The starting design is an 84-residue minibinder that lays two helices against a LysR-family DNA-binding transcriptional regulator from Alphaproteobacteria.

Target sequence: MRTGIWRAARPLALPCSFREPAVSSGETPEQSQRASARQQDKARNLYAPAMRYFSMVAESGSIRAASRELNVAASAVNRQILWLEESLGLQLFERVGRRLRLSQAGETLLAHVKRTYSDFDATVAQLDALKGLRRGTVSIASVESFSETLLPDLVTTFRNRYPGIHVSVTVTSSQEAALLVEAAEADVGFTFDPPVTSSLTVAFHQDYQIGALMAPGHPLAAEEMLSLSECLQYPVVLPARGLSIRSRLESVMSRLSSTPRTYVEANSLRFLRALAKGENVIGFQTLIGIEEDLKAGHLVFRPLKDRPLQEDRLSIVTSSLRALALAPGMFFNHAVMLLNDHHRNVVAKKAT

Starting design: SELARQQLRAYKKNFKNLLPNFAIWLAFYAEKIKKAGGDDSEEAMKEFMEEFKDHMKMVKIWIELIKEAEEEIEEEEDDDDDDD

Modelled complex:
Amino acid sequence: MRTGIWRAARPLALPCSFREPAVSSGETPEQSQRASARQQDKARNLYAPAMRYFSMVAESGSIRAASRELNVAASAVNRQILWLEESLGLQLFERVGRRLRLSQAGETLLAHVKRTYSDFDATVAQLDALKGLRRGTVSIASVESFSETLLPDLVTTFRNRYPGIHVSVTVTSSQEAALLVEAAEADVGFTFDPPVTSSLTVAFHQDYQIGALMAPGHPLAAEEMLSLSECLQYPVVLPARGLSIRSRLESVMSRLSSTPRTYVEANSLRFLRALAKGENVIGFQTLIGIEEDLKAGHLVFRPLKDRPLQEDRLSIVTSSLRALALAPGMFFNHAVMLLNDHHRNVVAKKAT
Amino acid sequence: SELARQQLRAYKKNFKNLLPNFAIWLAFYAEKIKKAGGDDSEEAMKEFMEEFKDHMKMVKIWIELIKEAEEEIEEEEDDDDDDD
């Protein structure tokens, strides 16, 4: 590690490309991660100190706390804040008791600073990748239904090929996954129901047919295809409102004159799938996440004929505002390749 | 529909983004292979060939997805005409 090279952004033209993948000489993974984080922090000195001082004061709520984190004199931090406020003609902080809070102008500027630093950190990761290292971090947000089987296969195969890349997964709701991507706390999101916003792009999607799930002994298991109205003659378990599949089921049920005999409503498809293994109960899902239960013979899947049930859309969402850094981009490409192959296999099996 | 057109734009953007990243990798591996000797050169070539294979597969996938998205838009227009 060349500790002195990044301190002053001097000199240029040094042979940074001569860092072969270093033979580790005794650093732990945690020590290596902390050293890398400090190096990224020093590289942000490309930007004027006012940006860094402002964001630290905003995060810590006081100039004194920020000066300790920055390891600079509190007077230096205060001078940079005052010069920034004078330059902009606006106060960025309000005093509330003993603490500083952002003004409206301060909140606006902080949002810009956060986006700028997120973009710069992604750029530094790309520059580090030019050193010929398959390293970096991928942060993933995913809904539970995708995280059960397909996402682990994606992560495992990716990690087998790129063992130097750290992968972090957060399993959460569709809306929260999208929020994490917007906030640059996740690089990619896997969801069925992404919000439509200008800050998010649906970068890839695949459609899966919704079907009925039941035990092999269920009377309707003898049929090859079913209508929803046929299924509703039996006790059913339904996804709770807020899930994409519930909305699609509702669009068909609203046209039917009968009221479904609902045993359970839940917001966990895994939970509902477990109930569908019981006798005389029907659940509703796509094929995603049920492959093992089908192979084991615990469940059968019967496609639904109803037109609104032909599509539940698995989506990969990314930021519209930031390009993916190299490691997240490699994971995205990996995911598209494997999901495309998986979907074609599912479609080919239906045709036979 | 507006959603289908948004998807086509996203797919074309994904396809266009393949080229700059590959150019960076190509330049890096060309230099690495030139400077390396023996077993290191062979390993660098193997890494490059794996990345090249993945790149070409991604090109094919995006071309196919773009074509499918264009066909879906055309089918929507034909279905609207049939309703008249």

The binder's first helix reaches from the target's strand at Val202 to His205 across to Leu130 and Leu326. Its second helix packs against target Phe332, Val336 and Met337 and forms salt bridges with Arg134, Arg161, Asp341 and Arg344. All structures and binding effects here are model predictions, so experiments might show something different.

Each round mutates the incumbent, the best design so far, and is compared with it.

## Round 1

Q: What does F52Y do in the second helix, where binder Phe52 has no steady target contact?

A: Predicted binding is improved, and F52Y is carried forward. Tyr52 makes no steady contact either, but binder Trp25 and Phe28 now pack against target Leu133. Any benefit of the added hydroxyl is probably indirect.

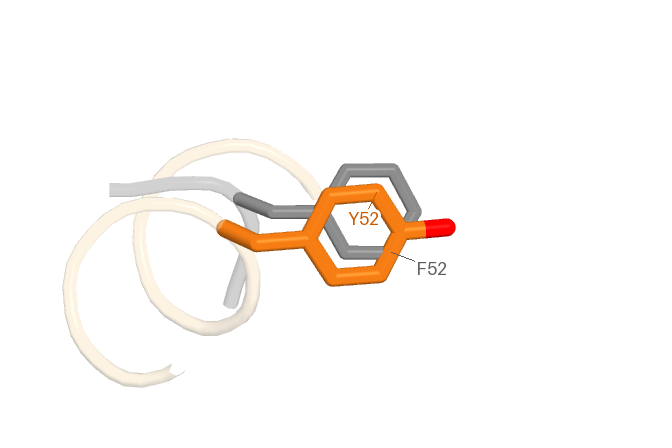
F52Y, with no target residue near enough to draw; close-ups show the old side chain in gray, the new in orange and target residues in blue. These views use one predicted model apiece and draw its polar contacts as dashes; only those that persist from model to model count as bonds in the text.

## Round 2

Q: How do F48Y, K57R and W62Y fare together? Binder Phe48 has no steady contact, Lys57 touches target Met337 and pairs with Asp341, and Trp62 packs against target Phe204, Phe332 and Val336.

A: The combination reduces predicted binding. Arg57 keeps the lysine's contacts, while Tyr62 trades hydrophobic packing for a hydrogen bond to the backbone of target Ala203. The pose shifts, and this round cannot single out a cause.

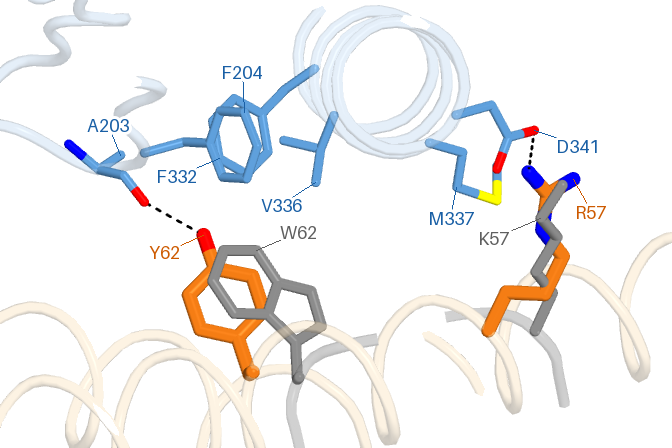
W62Y and K57R with target Ala203, Phe204, Phe332, Val336, Met337 and Asp341.

## Round 3

Q: Binder Leu18, in the first helix, only grazes target Asn333. What follows from L18S?

A: Predicted binding is reduced. Ser18 has no steady contact, and binder Phe28 slips from target Leu133 to Gly132. Serine is smaller and less helix-friendly than leucine, so it may support this helix less well.

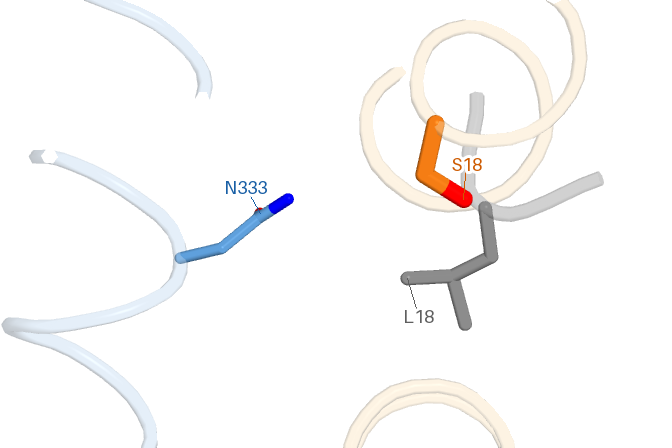
L18S beside target Asn333.

## Round 4

Q: What about H55A, W62Y and E64Q? Binder His55 has no steady contact, Trp62 rests on target Phe204, Phe332 and Val336, and Glu64 pairs with target Arg344.

A: Together they reduce predicted binding. Ala55 makes no contact, Tyr62 hydrogen-bonds to target Asn333 instead of packing, and neutral Gln64 loses the salt bridge. Either loss could contribute, but neither is tested alone.

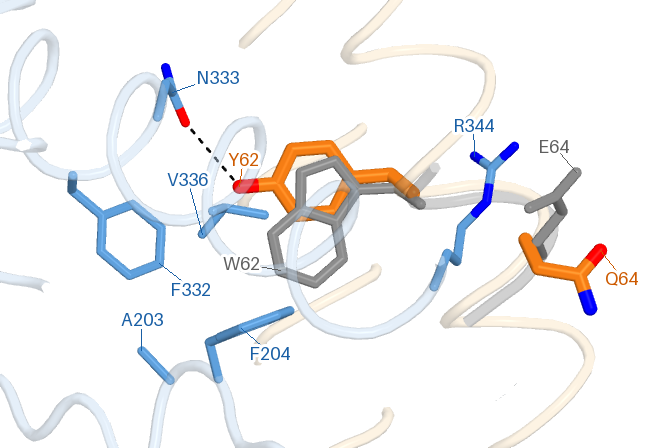
W62Y and E64Q with target Ala203, Phe204, Phe332, Asn333, Val336 and Arg344.

## Round 5

Q: What comes of L19M, E31N and K57R? Of the old binder residues, only Lys57 steadily touches the target, at Met337 and Asp341.

A: Predicted binding is essentially unchanged, so the incumbent stays. Met19 and Asn31 make no steady contact, and Arg57 preserves both packing and salt bridge. Either long, positive side chain seems to fit there.

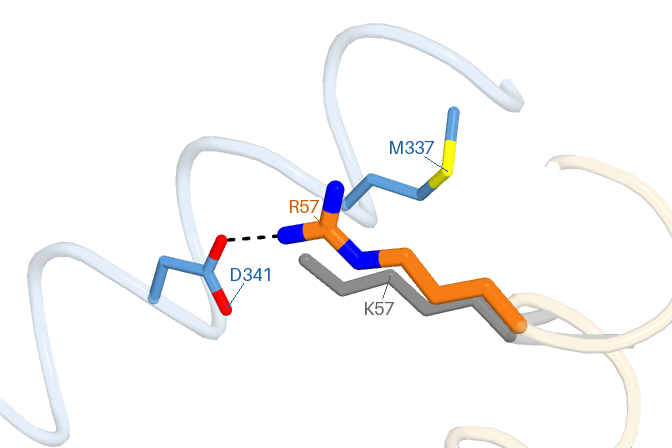
K57R with target Met337 and Asp341.

## Round 6

Q: How do N14T, W25V and E51N perform? Binder Asn14 hydrogen-bonds to target Ala203's backbone and touches Phe332. Binder Trp25 packs against target Leu133, Arg134, Tyr162 and Met330, while binder Glu51 pairs with Arg134 and Arg161 and hydrogen-bonds to Tyr162.

A: The result is reduced predicted binding. Thr14 packs against target Ala203 and Phe332, and Val25 keeps Leu133 and Met330. Asn51 retains the Tyr162 bond but loses the salt bridges. Removing a negative charge beside arginines is a plausible cost, though the other mutations may share responsibility.

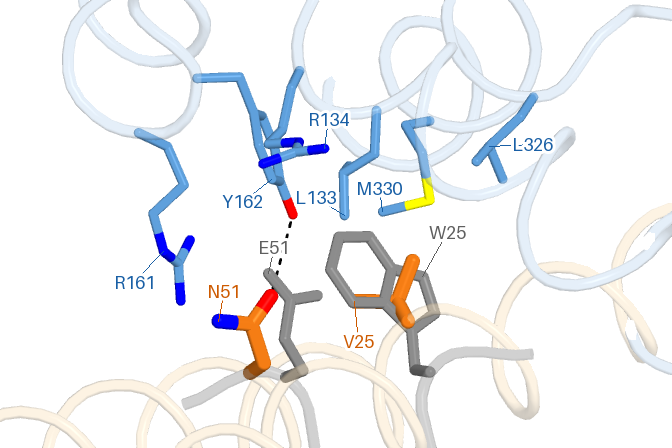
W25V and E51N with target Leu133, Arg134, Arg161, Tyr162, Leu326 and Met330.

## Round 7

Q: What does F48Y do alone, given that binder Phe48 has no steady target contact?

A: Predicted binding is greatly reduced. Tyr48 makes no steady contact either, yet the pose shifts, and binder Phe28, Glu50 and Asp54 lose contacts with target Leu133, Arg161 and Met337, respectively. The hydroxyl may disturb the binder's own packing, which could also account for round 2.

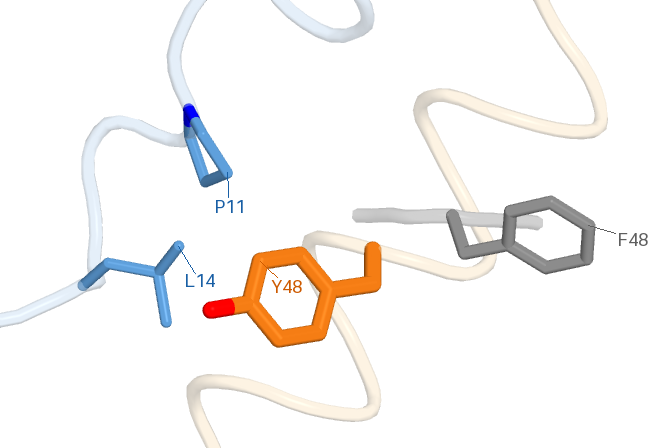
F48Y with target Pro11 and Leu14.

## Round 8

Q: And N14T alone, replacing the binder asparagine that hydrogen-bonds to target Ala203 and touches Phe332?

A: This reduces predicted binding. Thr14 keeps only the Phe332 contact, and the binder also loses hydrogen bonds to target Arg161 and Tyr162 and some packing on Leu133. In this setting, the shorter side chain apparently offers nothing to replace the bond to the strand.

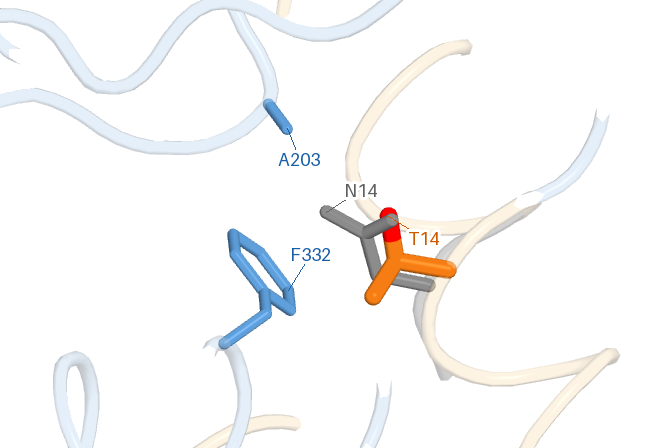
N14T with target Ala203 and Phe332.

## Round 9

Q: What happens with F28Y, M45K and E64K? Binder Phe28 packs against target Leu133, Met45 has no steady contact, and Glu64 pairs with target Arg344.

A: The set leaves predicted binding about unchanged and is not kept. Tyr28 still rests on Leu133, while neither lysine makes steady contact. The Arg344 salt bridge looks dispensable, unless the other mutations offset its loss.

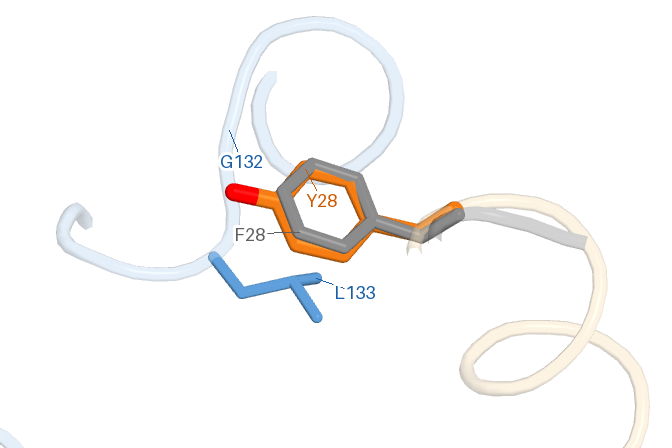
F28Y with target Gly132 and Leu133.

## Round 10

Q: How does W25V fare alone, where binder Trp25 touches target Leu133, Arg134, Tyr162 and Met330?

A: Predicted binding is improved, and W25V joins F52Y in the incumbent. Val25 touches only Leu133, but binder Tyr29 now packs there too, and binder Glu47 reaches target Arg134. The smaller hydrophobic side chain may let its neighbours settle closer.

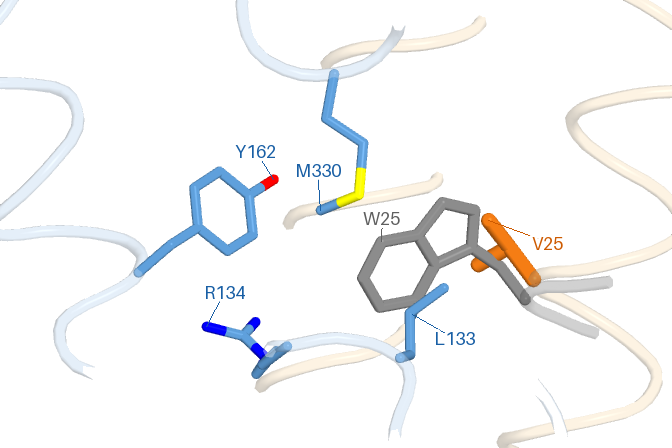
W25V with target Leu133, Arg134, Tyr162 and Met330.

## Round 11

Q: Binder Phe22, in the first helix, has no steady target contact. What does F22Y bring?

A: It brings reduced predicted binding and a shifted pose. Tyr22 has no steady contact either, so the contacts leave this result unexplained.

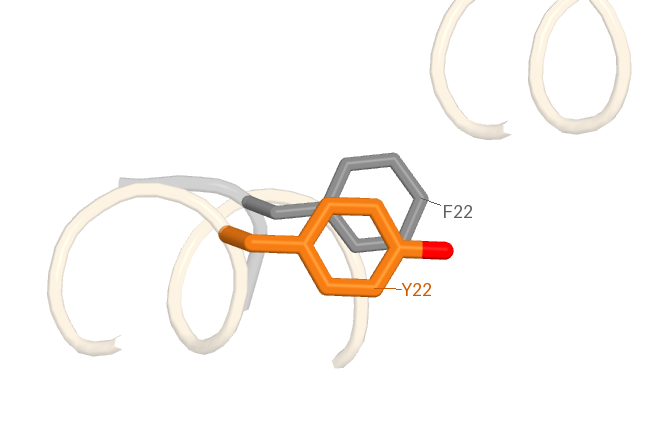
F22Y, with no target residue close enough to draw.

## Round 12

Q: What is the effect of Y11Q, where binder Tyr11 hydrogen-bonds to target His205, including its backbone?

A: Predicted binding is reduced. Gln11 only brushes His205, the pose shifts, and binder Gln7 loses its hydrogen bonds to target Val202 and His205. Tyrosine's reach and rigid ring probably help hold this end of the helix against the strand.

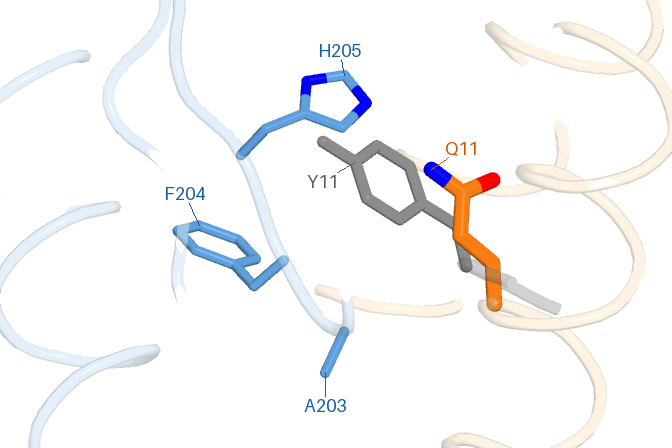
Y11Q with target Ala203, Phe204 and His205.

## Round 13

Q: How do N14T, F28Y and W62Y combine? Binder Asn14 contacts target Ala203 and Phe332, Phe28 lies against target Gly132 and Leu133, and Trp62 covers target Phe204, Phe332 and Val336.

A: Predicted binding is improved, and all three are carried forward. The pose shifts: Thr14 packs against target Ala203 and Phe332, Tyr28 stays on Leu133, and Tyr62 hydrogen-bonds to Ala203's backbone. Binder Lys13, Asn21 and Met58 gain contacts with target Ser320, Leu326 and Phe332, respectively.

Tyr62 may take over the backbone bond that Asn14 gives up, which would fit N14T's reduced predicted binding alone. No single mutation can be credited, however, and the incumbent now also carries Val25.

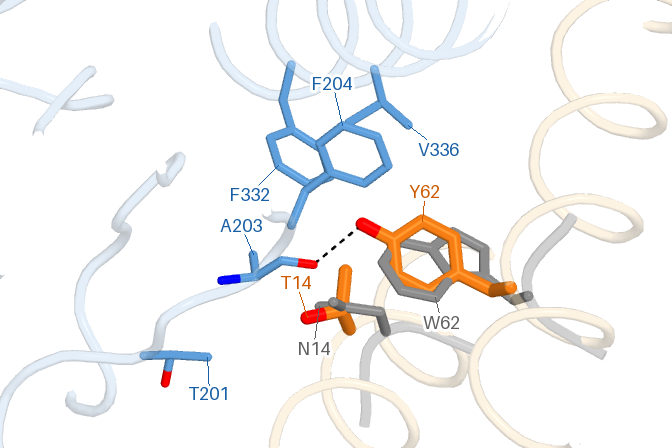
W62Y and N14T with target Thr201, Ala203, Phe204, Phe332 and Val336, the old binder laid onto the new pose.

## Round 14

Q: What does F22Y do in this incumbent, where binder Phe22 still has no steady contact?

A: Predicted binding is roughly unchanged, and the mutation is not kept. The pose shifts, but Tyr22 finds no steady partner. The contacts do not explain the difference from round 11.

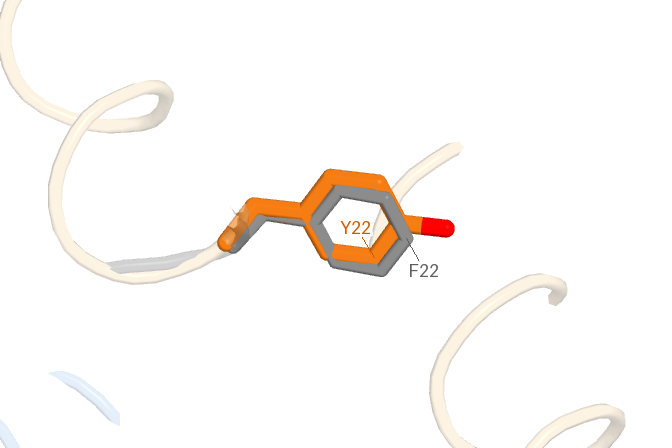
F22Y, with the old binder laid onto the new pose and no target residue near enough to draw.

## What this target wants

The best design comes from round 13 and carries N14T, W25V, F28Y, F52Y and W62Y. Its predicted binding is greatly improved over the start, and its interface is modelled with confidence.

Final design: SELARQQLRAYKKTFKNLLPNFAIVLAYYAEKIKKAGGDDSEEAMKEFMEEYKDHMKMVKIYIELIKEAEEEIEEEEDDDDDDD

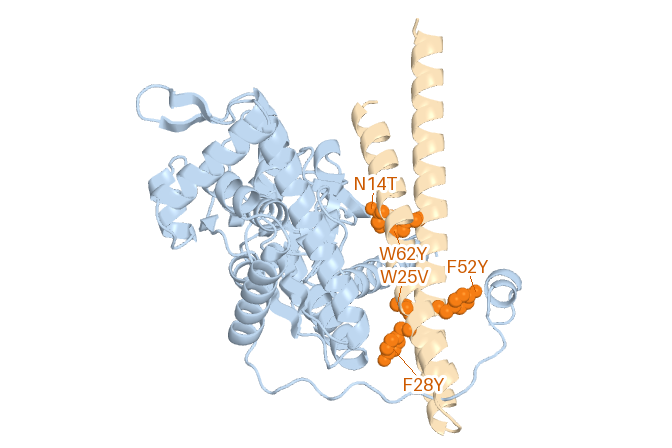
The whole final complex, with the target pale blue, the binder pale orange and side chains that differ from the start as orange spheres.

Along the target's strand, the predictions favor hydrogen bonds from binder Gln7 and Tyr11 to Val202 and His205. They also favor a partner for target Ala203's backbone, either binder Asn14 or Tyr62 accompanied by Thr14. At target Leu133, they favor compact valine at binder position 25, with aromatic rings at 28 and 29.

On the second helix, the favored design presents acidic Glu47, Glu50, Glu51 and Asp54 to target Arg134 and Arg161, and a long positive side chain at 57 to Asp341. Hydrophobic binder Met58, Ile61 and Leu65 cover target Phe332, Val336, Met337 and Phe204, though these binder positions are never varied.

The predictions argue against F48Y above all, then Y11Q, L18S and N14T alone, and less directly against removing Glu51's charge. Positions without steady target contact still count: the predictions favor tyrosine at binder position 52 but phenylalanine at 48.